Interviewer: The target is the small CPxCG-related zinc finger protein from Halogranum.

Target sequence: MKVKYRVTNPESPEPDYEAVETVPCCQECLDAWERETFTFEAGVDLDTDESVAIVCVRAYERTDEGEFESALPMYYCPFCGTGILCVEVDD

Starting minibinder: RLIPLKRAVQRILEAAGDDLDRFYAFLLAYLSRIFGSDNEEINERLLRLISSIVELKKQGVSDEEIVSAFVKKVRRFRKIVKEIEAEEERRANQ

Backbone model:
Amino acid sequence: MKVKYRVTNPESPEPDYEAVETVPCCQECLDAWERETFTFEAGVDLDTDESVAIVCVRAYERTDEGEFESALPMYYCPFCGTGILCVEVDD
Amino acid sequence: RLIPLKRAVQRILEAAGDDLDRFYAFLLAYLSRIFGSDNEEINERLLRLISSIVELKKQGVSDEEIVSAFVKKVRRFRKIVKEIEAEEERRANQ
Repeated sequence: MKVKYRVTNPESPEPDYEAVETVPCCQECLDAWERETFTFEAGVDLDTDESVAIVCVRAYERTDEGEFESALPMYYCPFCGTGILCVEVDD
Repeated sequence: RLIPLKRAVQRILEAAGDDLDRFYAFLLAYLSRIFGSDNEEINERLLRLISSIVELKKQGVSDEEIVSAFVKKVRRFRKIVKEIEAEEERRANQ
């Protein structure tokens, strides 16, 4: 899966990202993206300390105090194993 | 290791509302899944980080400022964890 994105607030220390085009690797990947099971998240690469755009799968976390929605980062499509690539575009 | 930190704390703030006990519990659950360790120093530092973020909410700091502080503090915490783990590796390899 390739996601082409732009940075919406590039001067922020914590940028936001907008997906402008998605090239799915398979039909299940496309369906998951259209269903919003896959999400496009602003985050950090903790190894390089860089702000990055991340493709995630929607998840939920439970605690004794309640439940909250989270997202789990994906490196490969869970259906076909194709690598996930996020590419910034200039416009 | 990619972690959607910014959006995660936004979702946690939305889910917890003004309930500080829920906010603490949600931060603890999320960050323990990512950074939980057998190392007592790492876990003590993690709990202090969480408490400092909850204190900002208690003091009435805006959610936008809390998001920025959270991301910054977690990035700094990760650097400290790397240093602690590197020291443990050096001792184990003597």

Designer: All structures and binding outcomes here are computational predictions, and none has been measured.

Interviewer: The first trial is F26V in the binder. What happens?

Designer: Computed binding goes down sharply. The binder's F26, in helix 2, lies across the target's T63, E65, G66, E67 and F68. Valine keeps only the F68 contact, probably because it is too short to cover the patch. The starting design remains the parent, the best design so far, on which each trial is built.

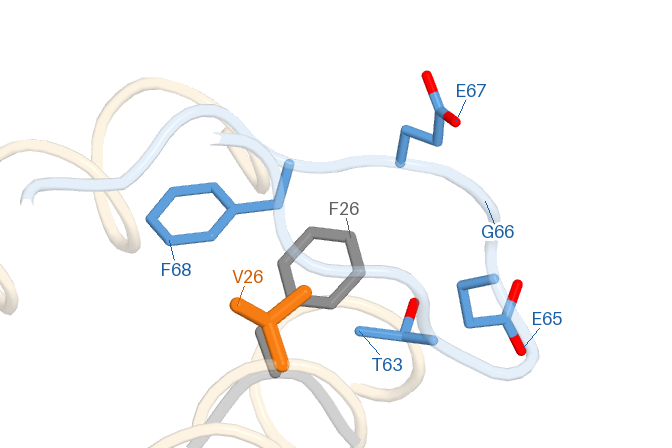
F26V beside target T63 and E65 through F68, with the old side chain gray, the new one orange and target residues blue. Here and below, any dashes link polar atoms that lie close in one sampled model; the text goes by what most predictions agree on, which may be fewer bonds.

Interviewer: What about R75K, in helix 4?

Designer: It ranks about level, so the parent stays. Lysine keeps arginine's contact with target V44 and its hydrogen bond to target S51, but gives up the salt bridge and other contacts with target D49. Those appear dispensable here.

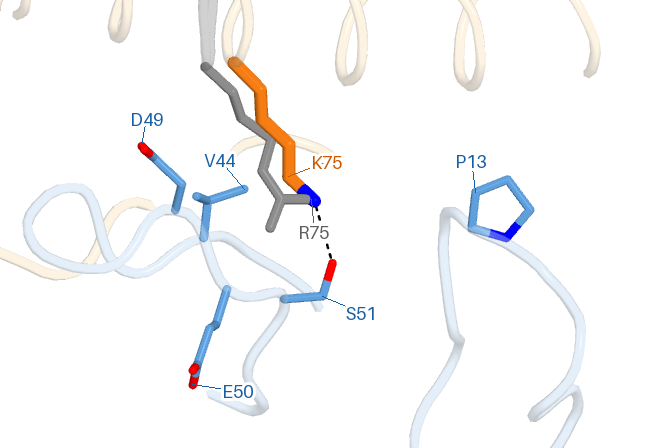
R75K with target P13, V44, D49, E50 and S51.

Interviewer: And I12H, in helix 1?

Designer: That is expected to hurt, and is dropped. Histidine still touches target F68, as isoleucine does, but the binder's A15 loses that ring, and its R33 stops resting against target E61. A polar side chain may fit less well beside the hydrophobic F68.

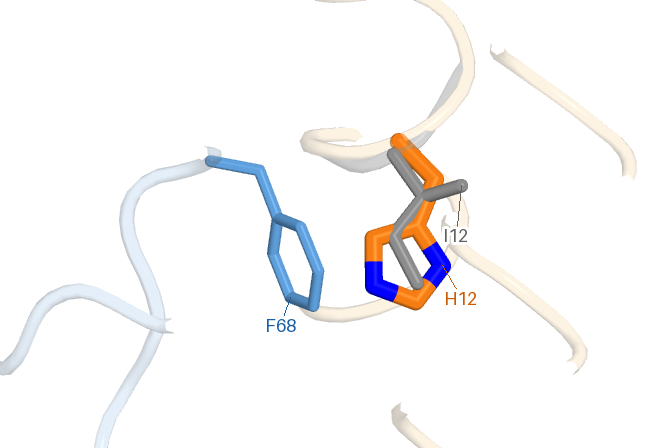
I12H next to target F68.

Interviewer: How does I3A+P4E+R7Q+F26I fare?

Designer: It comes out far behind in the prediction, with no reliable placement on the target, so I can't describe new contacts. In the parent, binder I3 pairs its backbone with target V44, P4 nestles among target E41, I54, C56 and A71, and R7 leans on target E41. Putting glutamate near that acidic residue could be costly, as could losing the ring at binder position 26, but no edit is isolated.

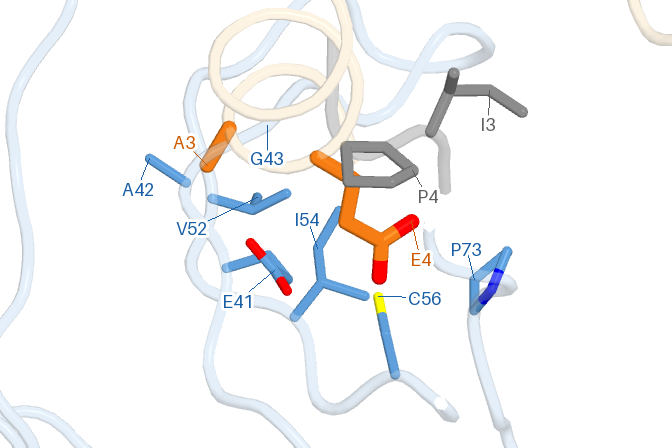
P4E and I3A, laid onto the parent's pose, near target E41, A42, G43, I54 and C56.

Interviewer: Next is R22Q+A25S+F26W+R75Q.

Designer: This is expected to be a much weaker binder. The binder's R22 hydrogen-bonds to the backbone of target E65, and A25 sits against that residue; glutamine and serine only graze it. Tryptophan keeps target T63, E67 and F68 but loses E65 and G66. Binder Q75 hardly reaches target D49. The loosened hold around target E65 may matter, though the blame can't be divided.

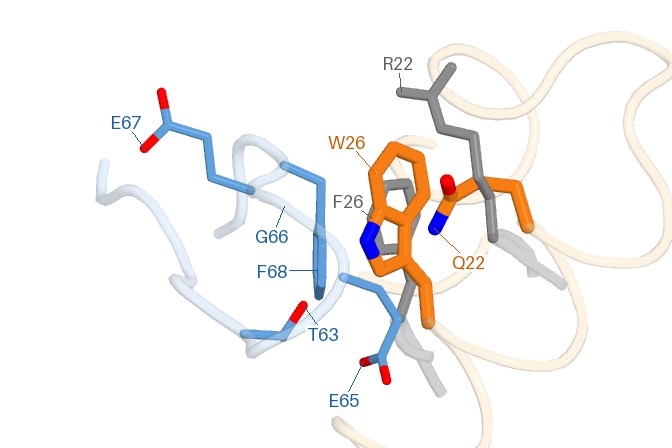
F26W and R22Q with target T63 and E65 through F68.

Interviewer: What does A15N do?

Designer: Computed binding is essentially unchanged. Asparagine, in helix 1, keeps alanine's contact with target F68 and adds a hydrogen bond to the backbone of target E69. Such a bond may merely replace one to water. The edit isn't kept.

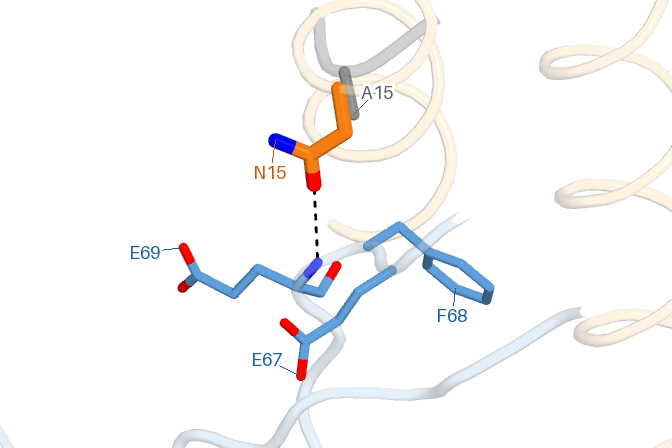
A15N near target E67, F68 and E69.

Interviewer: And S68E, in the binder's helix 4?

Designer: The prediction shows no real change, and the parent stands. Serine only brushes target E14, and glutamate only brushes target P13. The position seems too peripheral for the added charge to matter.

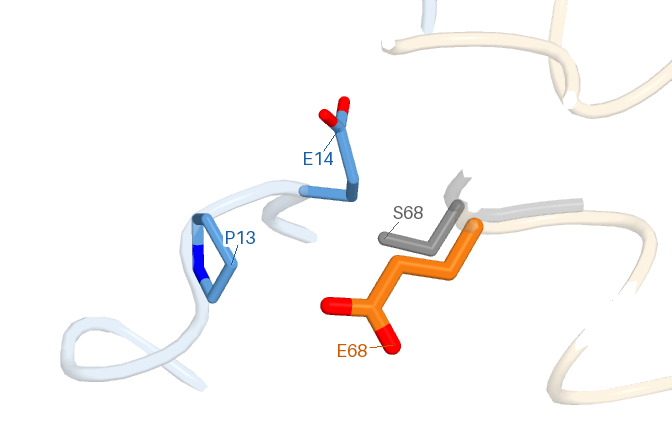
Binder S68E near target P13 and E14.

Interviewer: Where does I3Y+F26H+R45K+R78Y land?

Designer: It ranks alongside the parent and isn't adopted. Binder Y3 preserves isoleucine's backbone pairing with target V44 and its contact with L46. Histidine at 26 loses target E65 but covers the rest of the patch and hydrogen-bonds to T63, so a ring of similar size may serve. Binder position 45 has no lasting target contact either way. In helix 4, Y78 stays against target L46 and trades a salt bridge with D47 for a hydrogen bond. Gains and losses could be cancelling.

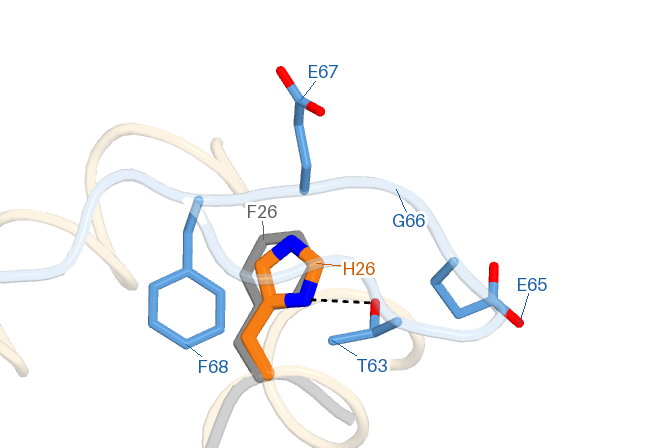
F26H with target T63 and E65 through F68.

Interviewer: What about R1G, at the start of the binder's opening loop?

Designer: It is expected neither to help nor to hurt. The arginine's hydrogen bonds all come from its backbone. Glycine keeps those to target L46 and D47 and loses the one to D45, which suggests the side chain contributes little. The parent stays.

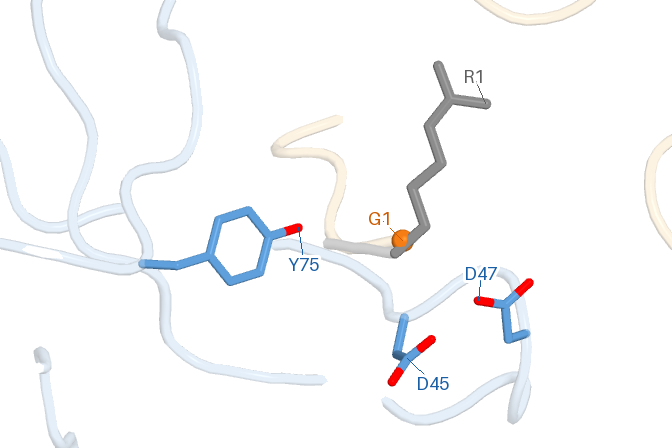
R1G near target D45, D47 and Y75.

Interviewer: Then L2G+R11N+R75Y+R78W?

Designer: It comes out roughly even in the prediction, and is set aside. Glycine gives up leucine's snug contact with target D45, I54 and Y75. Binder N11 replaces salt bridges to target E41 and E69 with a hydrogen bond to the E69 backbone. The tyrosine at binder position 75 keeps only target D49, while W78 touches target L46 and hydrogen-bonds to D47 in place of the salt bridge. The contacts don't explain why so many losses are tolerated.

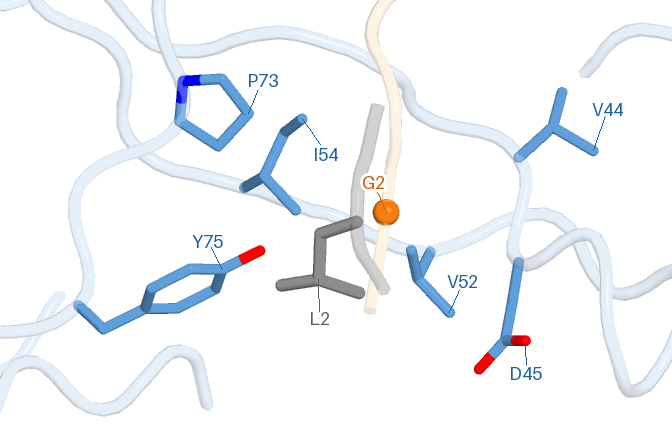
L2G with target V44, D45, V52, I54, P73 and Y75.

Interviewer: How about K6W+A15Y+A25Q+R33N?

Designer: It ranks far worse, and the prediction can't settle on a bound arrangement. In the parent, binder K6 forms a salt bridge with target D16 and a hydrogen bond to the E14 backbone, and binder R33 pairs with target E61. These edits remove both positive charges from an interface with an acidic target and enlarge alanines that touch target F68 and E65. Lost attraction or crowding could be responsible.

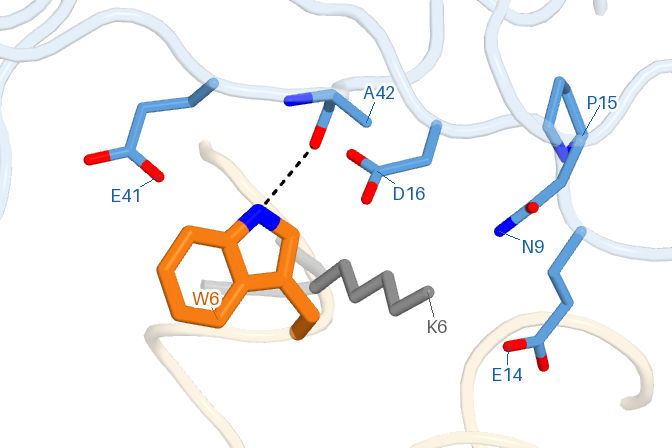
K6W near target E14, P15, D16, E41 and A42.

Interviewer: What happens with R78Y alone?

Designer: Computed binding goes up, and this becomes the parent. Tyrosine keeps the contact with target L46 and hydrogen-bonds to D47 where arginine made a salt bridge, while binder K82 loses its bond to the D47 backbone. The ring may cover the hydrophobic leucine better while still offering the aspartate a polar partner. That hints at offsetting costs in the earlier trial containing this edit.

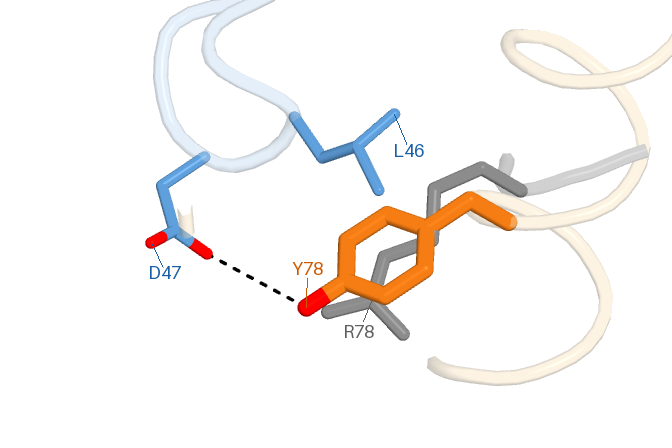
R78Y beside target L46 and D47.

Interviewer: On that parent, what does R1A+L5V+R33Q+R75E give?

Designer: A much weaker binder is expected. Alanine keeps the backbone bonds at position 1, but valine no longer holds target V44 as leucine does, and glutamine exchanges the salt bridge with target E61 for a hydrogen bond. In this parent, binder R75 pairs with target E14 and D49; glutamate instead puts a negative charge near D49. Repulsion is a plausible cause, though not an isolated one.

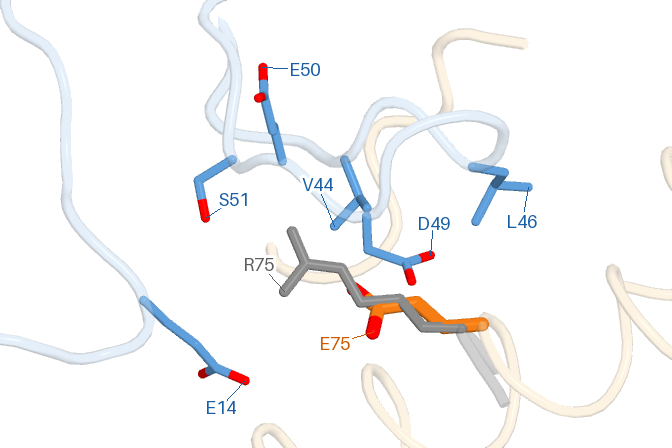
R75E with target E14, V44, L46, D49, E50 and S51.

Interviewer: And Q10H+A29F+R33K+K79Y?

Designer: That set ranks worse. Binder position 10 stays clear of the interface. Phenylalanine at 29 reaches target E61, T63 and F68, far more surface than alanine covers. Lysine at 33 keeps the salt bridge with target E61 but not the close fit, and tyrosine at 79 loses lysine's pairing with target D49. Binder P4 also slips off target I54. Whatever the new ring adds seems insufficient.

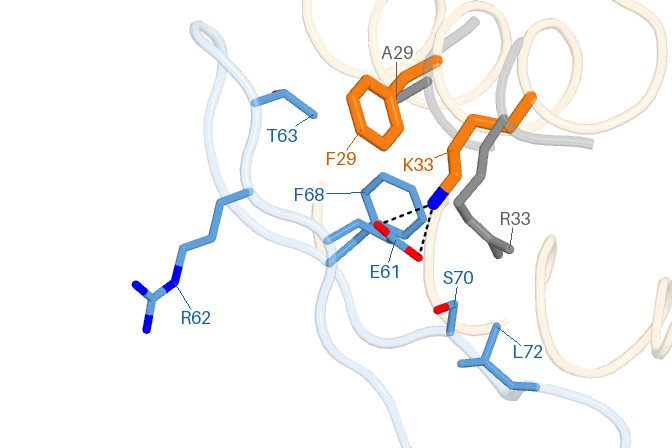
A29F and R33K near target E61, R62, T63, F68, S70 and L72.

Interviewer: Next comes L5N+R11N+R33K+Y78M.

Designer: Together they are expected to hurt. Binder N5 leaves target V44 for G43 and a backbone bond with A42, and binder P4 shifts away from target E41, I54 and A71. Binder N11 loses arginine's salt bridges, while K33 retains the one to target E61. Methionine touches target L46 but lacks tyrosine's hydrogen bond to D47. Either the displaced opening segment or the missing tyrosine could account for the drop.

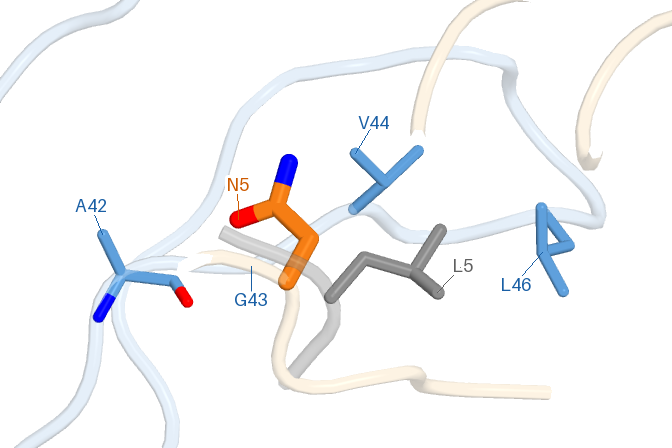
L5N with target A42, G43, V44 and L46.

Interviewer: What about R1G+L2I+I3Y+R11G?

Designer: It comes out ahead in the prediction, and the whole set carries forward as the parent. Binder G1 and Y3 preserve the backbone bonds to target V44, L46 and D47. Isoleucine keeps target D45 and I54, lets go of Y75, and picks up G43 and V52. Binder G11 surrenders the salt bridges to target E41 and E69. Elsewhere, binder K6 gains a hydrogen bond to the backbone of target P15, and Y78 settles against target D47. Branched isoleucine may suit the strand-like pairing, but no edit can take sole credit.

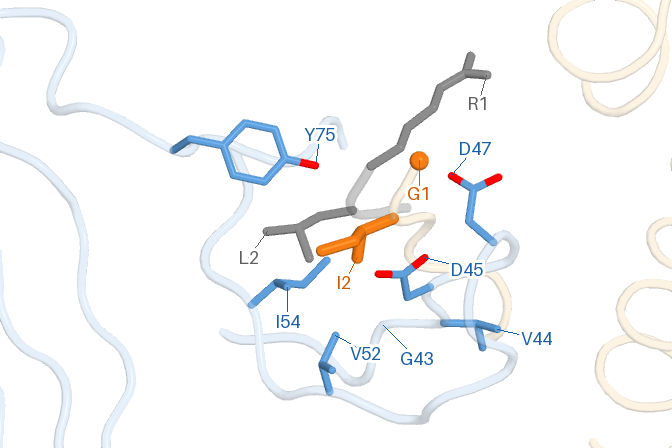
L2I and R1G with target G43, V44, D45, D47, V52, I54 and Y75.

Interviewer: And P4L+L5F+R7I+R75W?

Designer: Computed binding goes down, so the parent stays. Leucine at 4 keeps target C56 and A71 and gains L72, but loses E41 and I54. Phenylalanine adds target L46 to V44, and isoleucine adds target S70 and A71 to E41. Tryptophan spreads over target V44 and D49 through S51, without arginine's salt bridges. Binder K6 also loses its hold on target E14 and P15. The added bulk may push the start of helix 1 out of place.

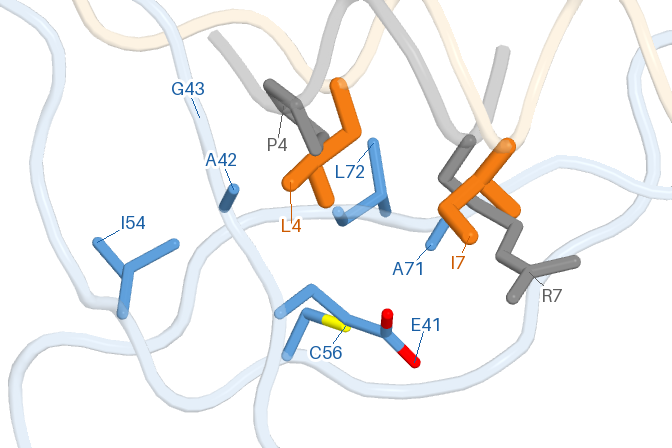
P4L and R7I near target E41, A42, G43, I54, C56, A71 and L72.

Interviewer: Which design is best overall?

Designer: The starting design with R1G+L2I+I3Y+R11G+R78Y is expected to be the strongest binder.

Final sequence: GIYPLKRAVQGILEAAGDDLDRFYAFLLAYLSRIFGSDNEEINERLLRLISSIVELKKQGVSDEEIVSAFVKKVRRFYKIVKEIEAEEERRANQ

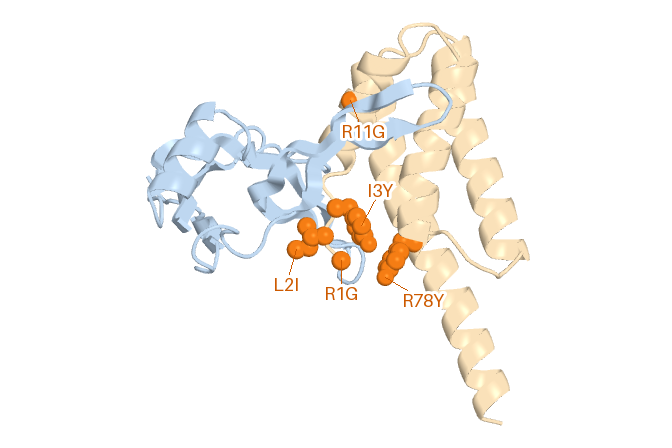
The final complex, with the target pale blue, the binder pale orange and side chains that differ from the start as orange spheres.

Interviewer: What does this target want from a binder?

Designer: The predictions favor an opening loop whose backbone pairs with target V44, L46 and D47. The best design follows binder G1 with I2, Y3, P4 and L5, a largely hydrophobic run covering target V44, L46, V52 and I54. Around target F68, they favor hydrophobic isoleucine at binder position 12 and a medium-sized ring at 26. At binder position 78 they favor tyrosine, which serves both target L46 and D47.

Positive charge appears useful in particular places. The best design keeps K6, R33, R75 and K79 facing target D16, E61, E14 and D49, although position 75 tolerates lysine and the arginines at 1 and 11 can go. The clearest things to avoid are valine at binder position 26 and histidine at 12. With less certainty, since these edits come in groups, the predictions disfavor replacing the binder's P4, L5 or K6, or placing a negative charge beside target D49.